# Minibinder design against a Hymenobacter WapI family immunity protein

Target sequence (the WapI family protein, possibly one domain of it): MHSFTLAGSTGSLTVETVEVYGFPHQTSPFGGYDTRSRLRLRSHGFAVDAVVWLSTGEVHAFYQQLRTAHAQLSGLARFASSEENLCFTLAYEANGHVRLTGEYWEFKEESNRLQFEIASDQSYLHRTLAELAQWVEHYGDDAGQRNRA

Starting binder, 71 residues: MSEAEEFEREVKKIYRRFRRALEKSLREGLEVKEELLELMARAKSEEEFEIARAFYKSILIIYEYYKEKRR

This is the structural model for those sequences.
Amino acid sequence: MHSFTLAGSTGSLTVETVEVYGFPHQTSPFGGYDTRSRLRLRSHGFAVDAVVWLSTGEVHAFYQQLRTAHAQLSGLARFASSEENLCFTLAYEANGHVRLTGEYWEFKEESNRLQFEIASDQSYLHRTLAELAQWVEHYGDDAGQRNRA
Amino acid sequence: MSEAEEFEREVKKIYRRFRRALEKSLREGLEVKEELLELMARAKSEEEFEIARAFYKSILIIYEYYKEKRR
């Protein structure tokens, strides 16, 4: 079981694996391995606790972007799930502030959706990077290849 | 949009429906799995066939996992 949390002063977003398919022998066409994961999101008075389908390749792509943006204290890191019903961006701003914005639909054919914004900063994301590093070390990249550095 | 791109879009639509259907029941998941087999049989090129085959392999892994858990 692996998880990562994007925490901030006004809320948090956590993704935690529940089931991982095909690991370590059969990769997903979405990159890495398909997962049935749990999304827990809080943004002020709004909350989500739901199943979300995503791939470990999508998490790897997000991690690479976040690692780069964090090292530079500038730029963006974007996530989009294979279900196309969860997307979010971390944007590094002046003075180490970070803005997490995104959208979530449980069912895309319904009108129910949450657009969310969570205020954060670089100090919150150090732990996130450590969690993502452990996730990526275990599941690898798009091809399931693990880092040997 | 090319024919292969349109085909891939349809395959992805079925794949997403499969996962939702499977959350409801094994029977509904099976019906959508078979729908992908039908689409794969209608592939007009090697590219289209390989696209459908890749997604079908992933569907099989997930379906068999659910079948075993829900015996």

The target's site combines strand residues, including E19, Y21, D34, R36 and W53, with loop residues, including G22, Q26 to F30, S82, E83 and F107. The binder's helix 1 lies along the target's F30, E83, W53 and R36, while helix 3 covers P29, Q26, Y21 and E19. All structures and outcomes here come from computation, not from experiment. Mutations are always in the binder, and each design is made from the running best, initially the starting binder.

Design 1. The R19L/E23R/A54L variant is predicted to engage the target far less strongly than the running best. It yields no reliable pose, so only the old contacts offer clues. In helix 1, R19 rests on the target's W53 and makes polar contacts with S82 and E83, which leucine cannot do. E23 pairs with the target's R36, so reversing its charge may turn attraction into repulsion. A54, in helix 3, only grazes the target's P29.

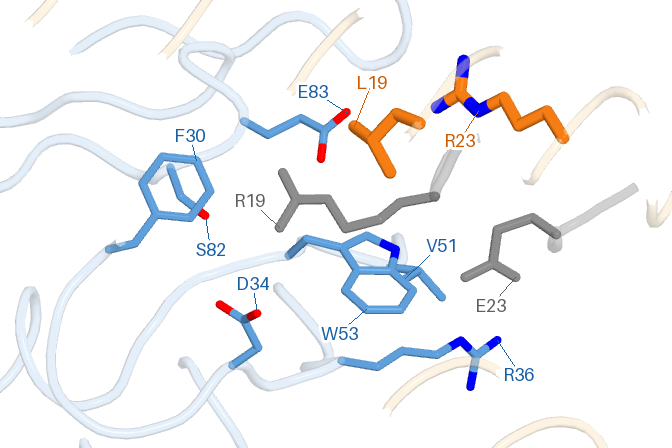
E23R and R19L laid onto the earlier pose near the target's R36, W53, S82 and E83, with old side chains gray, new ones orange and target residues blue. The close-ups each come from a single predicted structure, whose polar contacts are dashed; the discussion ignores those that don't recur across predictions.

Design 2. Versus the running best, K12E/Y66F is predicted to be a much weaker binder, and the model cannot place it with confidence. K12E puts an acid in helix 1 where lysine lies against the target's F30, on a site already rich in acids. Y66, in helix 3, packs against the target's W53 and hydrogen-bonds to R36, and phenylalanine lacks its hydroxyl. The two effects cannot be separated.

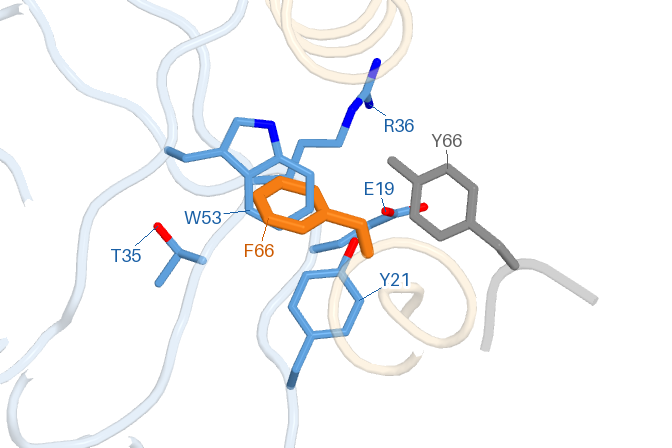
Y66F laid onto the earlier pose near the target's R36 and W53.

Design 3. Incorporating R16G/K57A is expected to leave affinity about the same. R16, in helix 1, lies against the target's E83 and forms a salt bridge with E84, whereas glycine merely brushes E83. Position 57, in helix 3, skims the target's Q26 as either lysine or alanine. The arginine's salt bridge appears to add little, and the running best is kept.

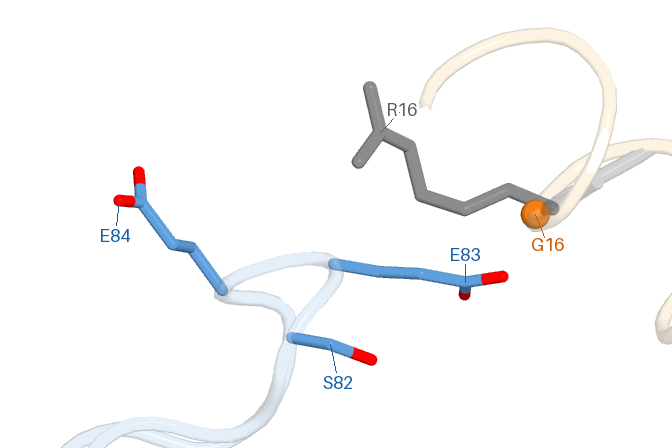
R16G beside the target's S82, E83 and E84.

Design 4. Owing to F7Y/R16E, the modelled complex weakens greatly, and no dependable pose emerges. F7, in helix 1, has no lasting contact with the target. Since removing the arginine at 16 is tolerated in design 3, a plausible cause is the new acid facing the target's E83 and E84. An effect of F7Y on the binder's own fold remains possible.

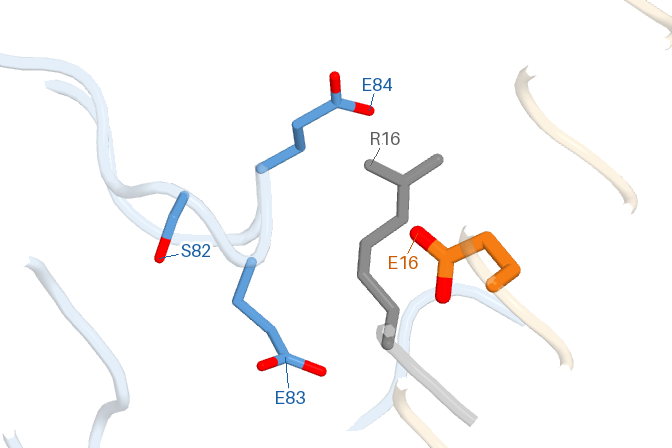
R16E laid onto the earlier pose beside the target's S82, E83 and E84.

Design 5. What R16F does to predicted binding is strengthen it greatly. The salt bridge with the target's E84 goes, and the ring packs against F30, S82 and E83. A broad nonpolar face probably covers this patch better than a flexible, charged chain. Helix 3 also adjusts: Y66 loses its hold on the target's R36 and W53, and R70 replaces K69 as the partner of the target's E19, coming close to the like-charged R36. This becomes the running best.

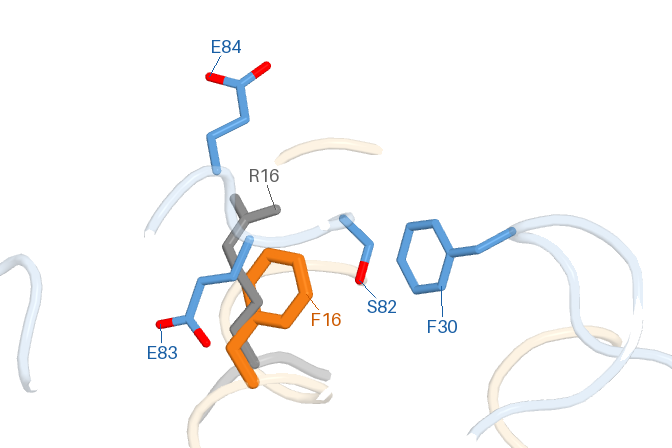
R16F among the target's F30, S82, E83 and E84.

Design 6. The short version for E23A/K57R/I61M: much worse predicted binding. Alanine at 23 gives up the salt bridge with the target's R36 and the hydrogen bond to W53. In helix 3, R57 gains a backbone hydrogen bond with the target's Q26, and M61 covers Y21, G22 and Q26 as isoleucine does. Losing E23 is the likeliest cause, consistent with design 1, though it is not tested alone.

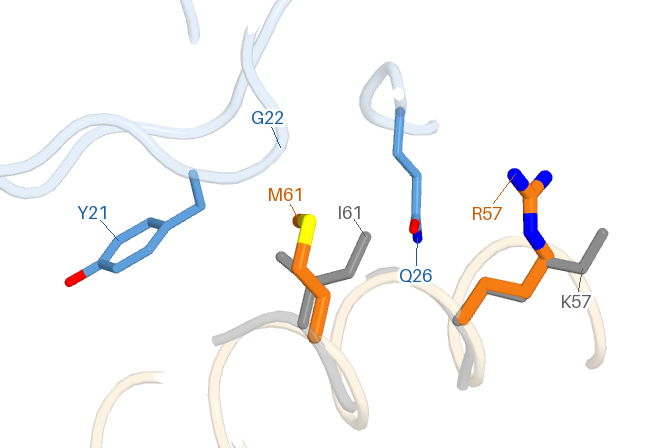
I61M and K57R near the target's Y21, G22 and Q26.

Design 7. The K57Y/Y65I variant is predicted to engage the target less strongly than the running best. Y57 makes no lasting contact. Y65, in helix 3, spans the target's E19 and Y21, but the shorter isoleucine reaches only Y21, which may account for the loss. Y66 regains its hydrogen bond to the target's R36 and K69 takes E19 back from R70, evidently without making up the difference.

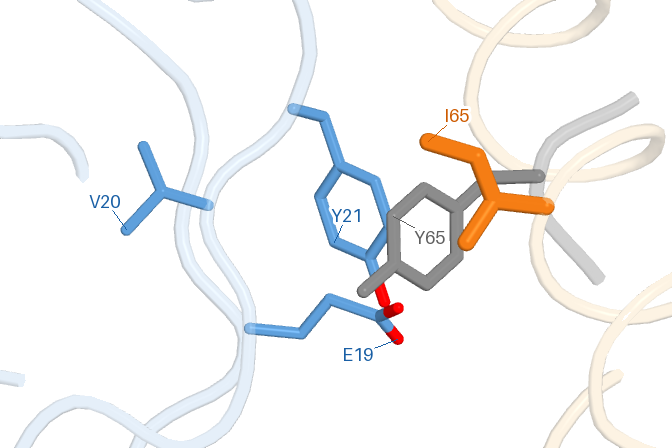
Y65I beside the target's E19, V20 and Y21.

Design 8. Versus the running best, Y65R/Y66F is predicted to be the stronger binder. Arginine is long enough to keep the packing on the target's E19 and Y21, and its charge adds a salt bridge with E19. F66 settles against the target's R36 and W53, which Y66 only grazes in the running best. K69 pairs with the target's E19, while R70 leaves both E19 and R36. Either mutation may contribute, and both are carried forward. Y66F also appears in design 2, which shifts suspicion there toward K12E, although the backgrounds differ.

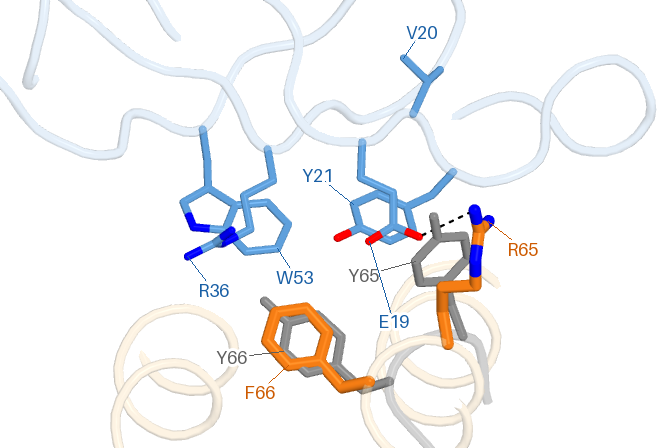
Y65R and Y66F near the target's E19, Y21, R36 and W53.

Design 9. Incorporating F16Y/I61S is expected to reduce affinity. Y16 stays against the target's F30 and E83 and hydrogen-bonds to the backbone of S82. The small, polar S61 hardly reaches the target's Y21, G22 and Q26, which isoleucine covers. That lost packing is the more visible cost, and a new backbone hydrogen bond between K57 and the target's Q26 does not offset it.

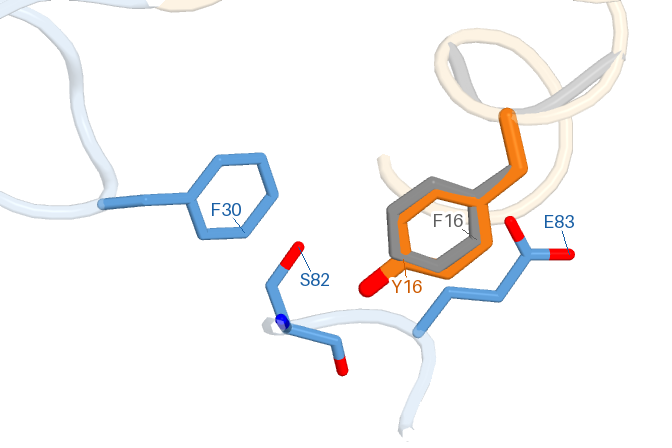
F16Y beside the target's F30, S82 and E83.

Design 10. With Y15F/F16L/K69L, the modelled complex weakens sharply. F15, in helix 1, keeps its contact with the target's F30 but lacks the hydroxyl that bonds to D34. L16 holds only E83 of the target patch that phenylalanine covers, and L69 cannot form a salt bridge with the target's E19. The binder's R20 also loses a salt bridge with E83. With losses on both helices, no single mutation can be blamed.

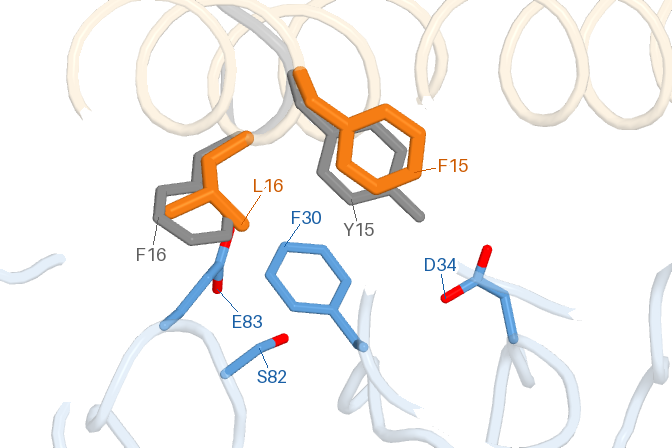
F16L and Y15F near the target's F30, D34, S82 and E83.

Design 11. What R65W/F66L/K69G does to predicted binding is weaken it greatly. W65 packs against the target's Y21 alone, and G69 makes no lasting contact, so the target's E19 is left without its positive partners. L66 falls away from the target's R36 and W53, and the binder's R19 loses its salt bridge with E83. Glycine may also loosen the end of helix 3.

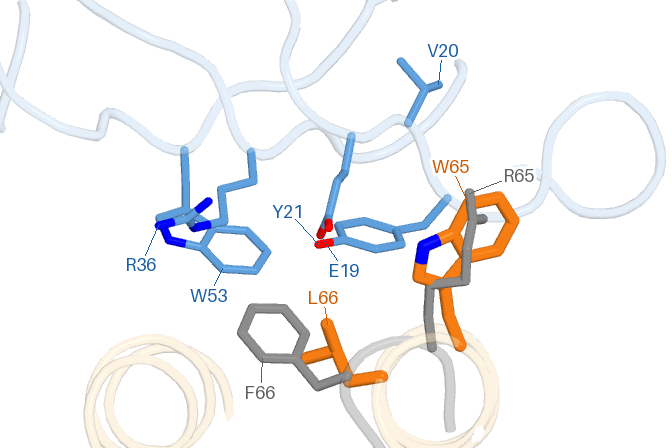
R65W and F66L near the target's E19, Y21, R36 and W53.

Design 12. The short version for F16M: likely worse binding, by prediction. Like leucine in design 10, methionine keeps the target's E83 but loses F30 and S82, and the binder's R20 again loses its salt bridge with E83. This single mutation suggests that being nonpolar is not enough at 16, and that the ring's breadth and rigidity matter.

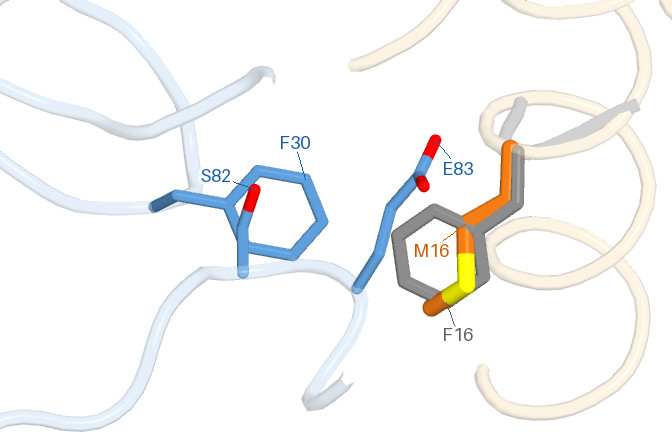
F16M beside the target's F30, S82 and E83.

Design 13. The Y15M/K57T/L60N variant is predicted to engage the target more strongly than the running best. M15 stays against the target's F30 but drops the hydrogen bond to D34, and the binder's R19 switches its salt bridge from E83 to D34. Removing the tyrosine may let the arginine reach that acid. T57 lies against the target's Q26, as K57 does by this stage, and position 60, in helix 3, remains off the interface. The contacts do not single out a cause, and all three mutations are carried forward.

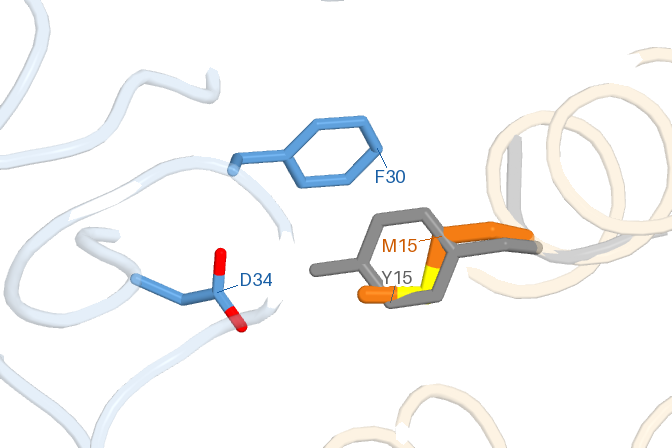
Y15M beside the target's F30 and D34.

Design 14. Versus the running best, F16R/S58I is predicted to be a far weaker binder. R16 recovers its salt bridge with the target's E84 and bonds to the backbone of S82, but loses F30, reversing the mutation of design 5. In helix 3, S58 lightly touches the target's T27 to P29 and D34. The bulkier I58 reaches Y21 and may crowd I61, which loses the target's Y21 and G22. New contacts from the binder's R19 to F30 and E83 do not compensate.

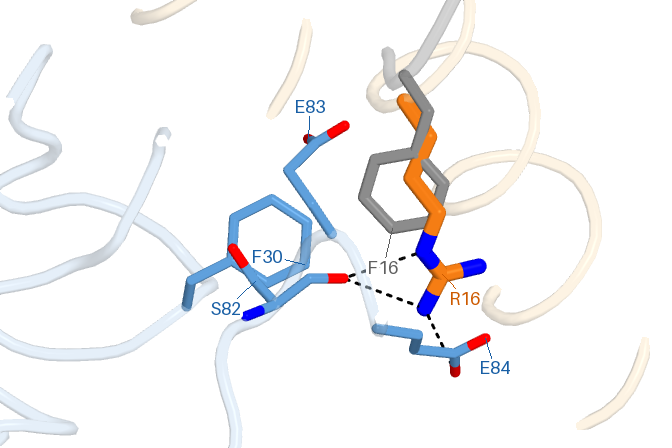
F16R among the target's F30, S82, E83 and E84.

Design 15. Incorporating F16Y/A54G/I61F is expected to reduce affinity. Y16 keeps the ring's packing on the target's F30, S82 and E83 and adds a hydrogen bond to the S82 backbone. G54, like alanine, only grazes the target's P29. F61 retains the target's Q26 but loses Y21 and G22, suggesting that a ring fits poorly there. As in design 9, a mutation at 61 obscures the effect of tyrosine at 16.

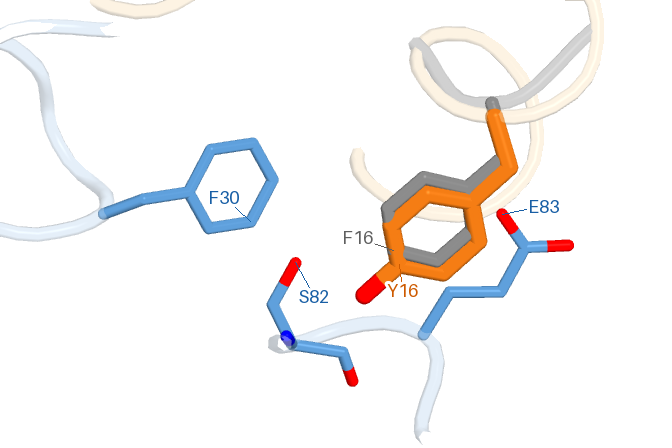
F16Y against the target's F30, S82 and E83.

Design 16. Owing to I61D, the modelled complex weakens. Aspartate hydrogen-bonds to the backbone of the target's G22 but gives up the packing across Y21, G22 and Q26. The binder's R19 also regains a salt bridge with the target's E83. With only one residue changed, the inference is that nonpolar coverage at 61 is worth more than these polar contacts.

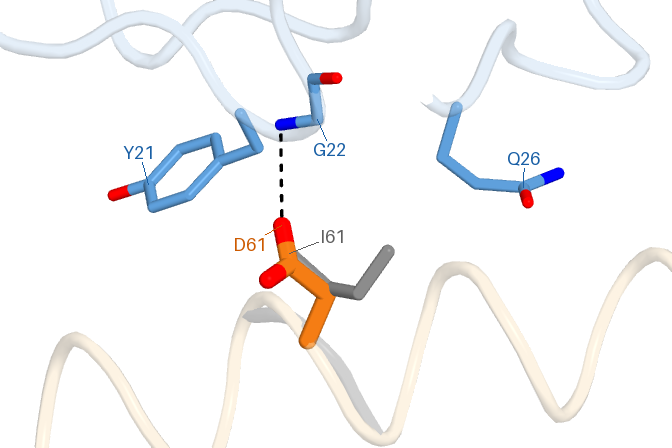
I61D beside the target's Y21, G22 and Q26.

Design 17. What R19F/F55Y/S58V does to predicted binding is leave it about as is. F19 stays on the target's W53 but loses the salt bridge with D34 and the hydrogen bond to S82. Y55, in helix 3, covers the target's P29 and F30 as phenylalanine does. V58 gains packing on the target's S28, while I61 loses Y21. Gains and losses may cancel, or the polar contacts of R19 may count for little. The running best is kept.

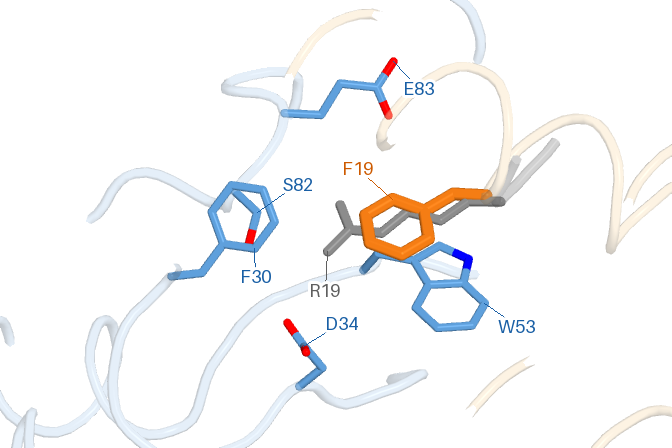
R19F near the target's D34, W53 and S82.

Design 18. The short version for F55L/T57E/I62M: worse predicted binding. L55 still covers the target's P29 and F30, and M62, in helix 3, keeps isoleucine's contacts with Y21, D34 and W53. E57 trades packing on the target's Q26 for a hydrogen bond, and the binder's R19 gains a salt bridge with E83. These contacts do not explain the drop, though a looser fit or the added negative charge could contribute.

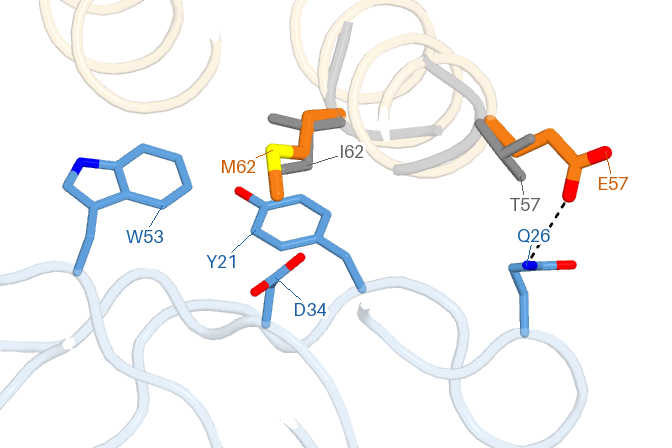
I62M and T57E near the target's Y21, Q26, D34 and W53.

Design 19. The F55Y variant is predicted to engage the target about as strongly as the running best. Either ring packs against the target's P29 and F30, and the hydroxyl finds no partner on the target. This agrees with design 17, and the mutation is not carried forward.

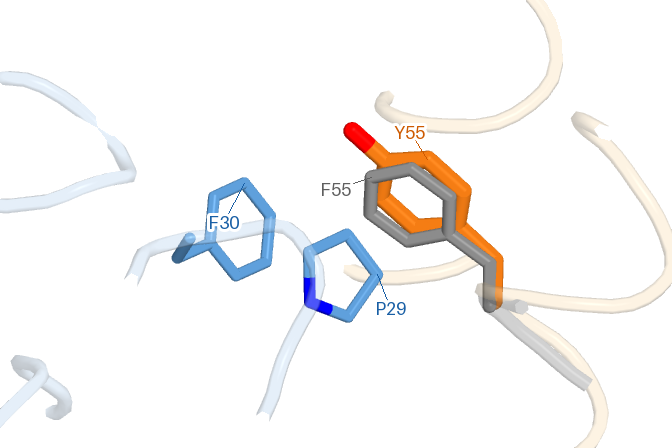
F55Y against the target's P29 and F30.

The overall best is design 13, which carries Y15M/R16F/K57T/L60N/Y65R/Y66F relative to the start. It is predicted to bind far better than the starting binder, with a confidently modelled interface.

Final binder: MSEAEEFEREVKKIMFRFRRALEKSLREGLEVKEELLELMARAKSEEEFEIARAFYTSINIIYERFKEKRR

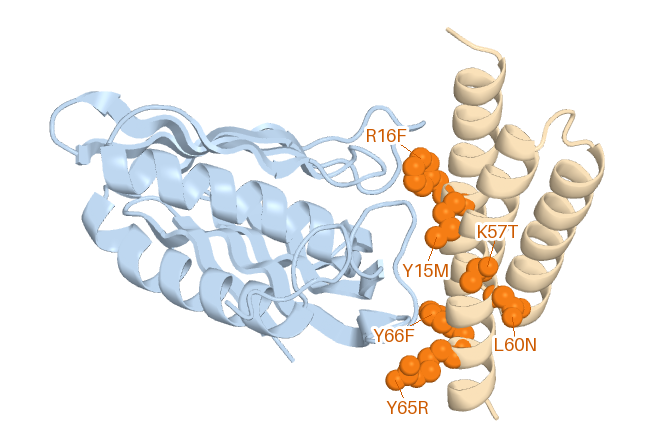
The final complex, with the target pale blue, the binder pale orange and side chains that differ from the start shown as orange spheres.

On helix 1, the predictions most clearly favor phenylalanine at 16, spanning the target's F30, S82 and E83. Methionine and arginine do less well there, and tyrosine is unresolved. K12 and M15 also cover the target's F30, and the hydroxyl of the original Y15 appears dispensable. Position 19 rests on the target's W53 as arginine or, in one combination, phenylalanine, while R20 reaches the target's E83 and F107. The acid at 23, paired with the target's R36, looks worth keeping, as both designs that replace it fare much worse.

On helix 3, the predictions favor isoleucine at 61 over the target's Y21, G22 and Q26, with I62 against Y21, D34 and W53. Either phenylalanine or tyrosine suits 55, on the target's P29 and F30. At the helix's end, they favor R65 and K69 facing the target's E19, with F66 against R36 and W53, though this evidence comes from combined mutations.

The predictions argue against trading nonpolar packing for polar contacts at 16 or 61. Less certainly, they also disfavor acids at 12 or 16, bulk at 58 that displaces I61, and leaving the target's E19 without a positive partner.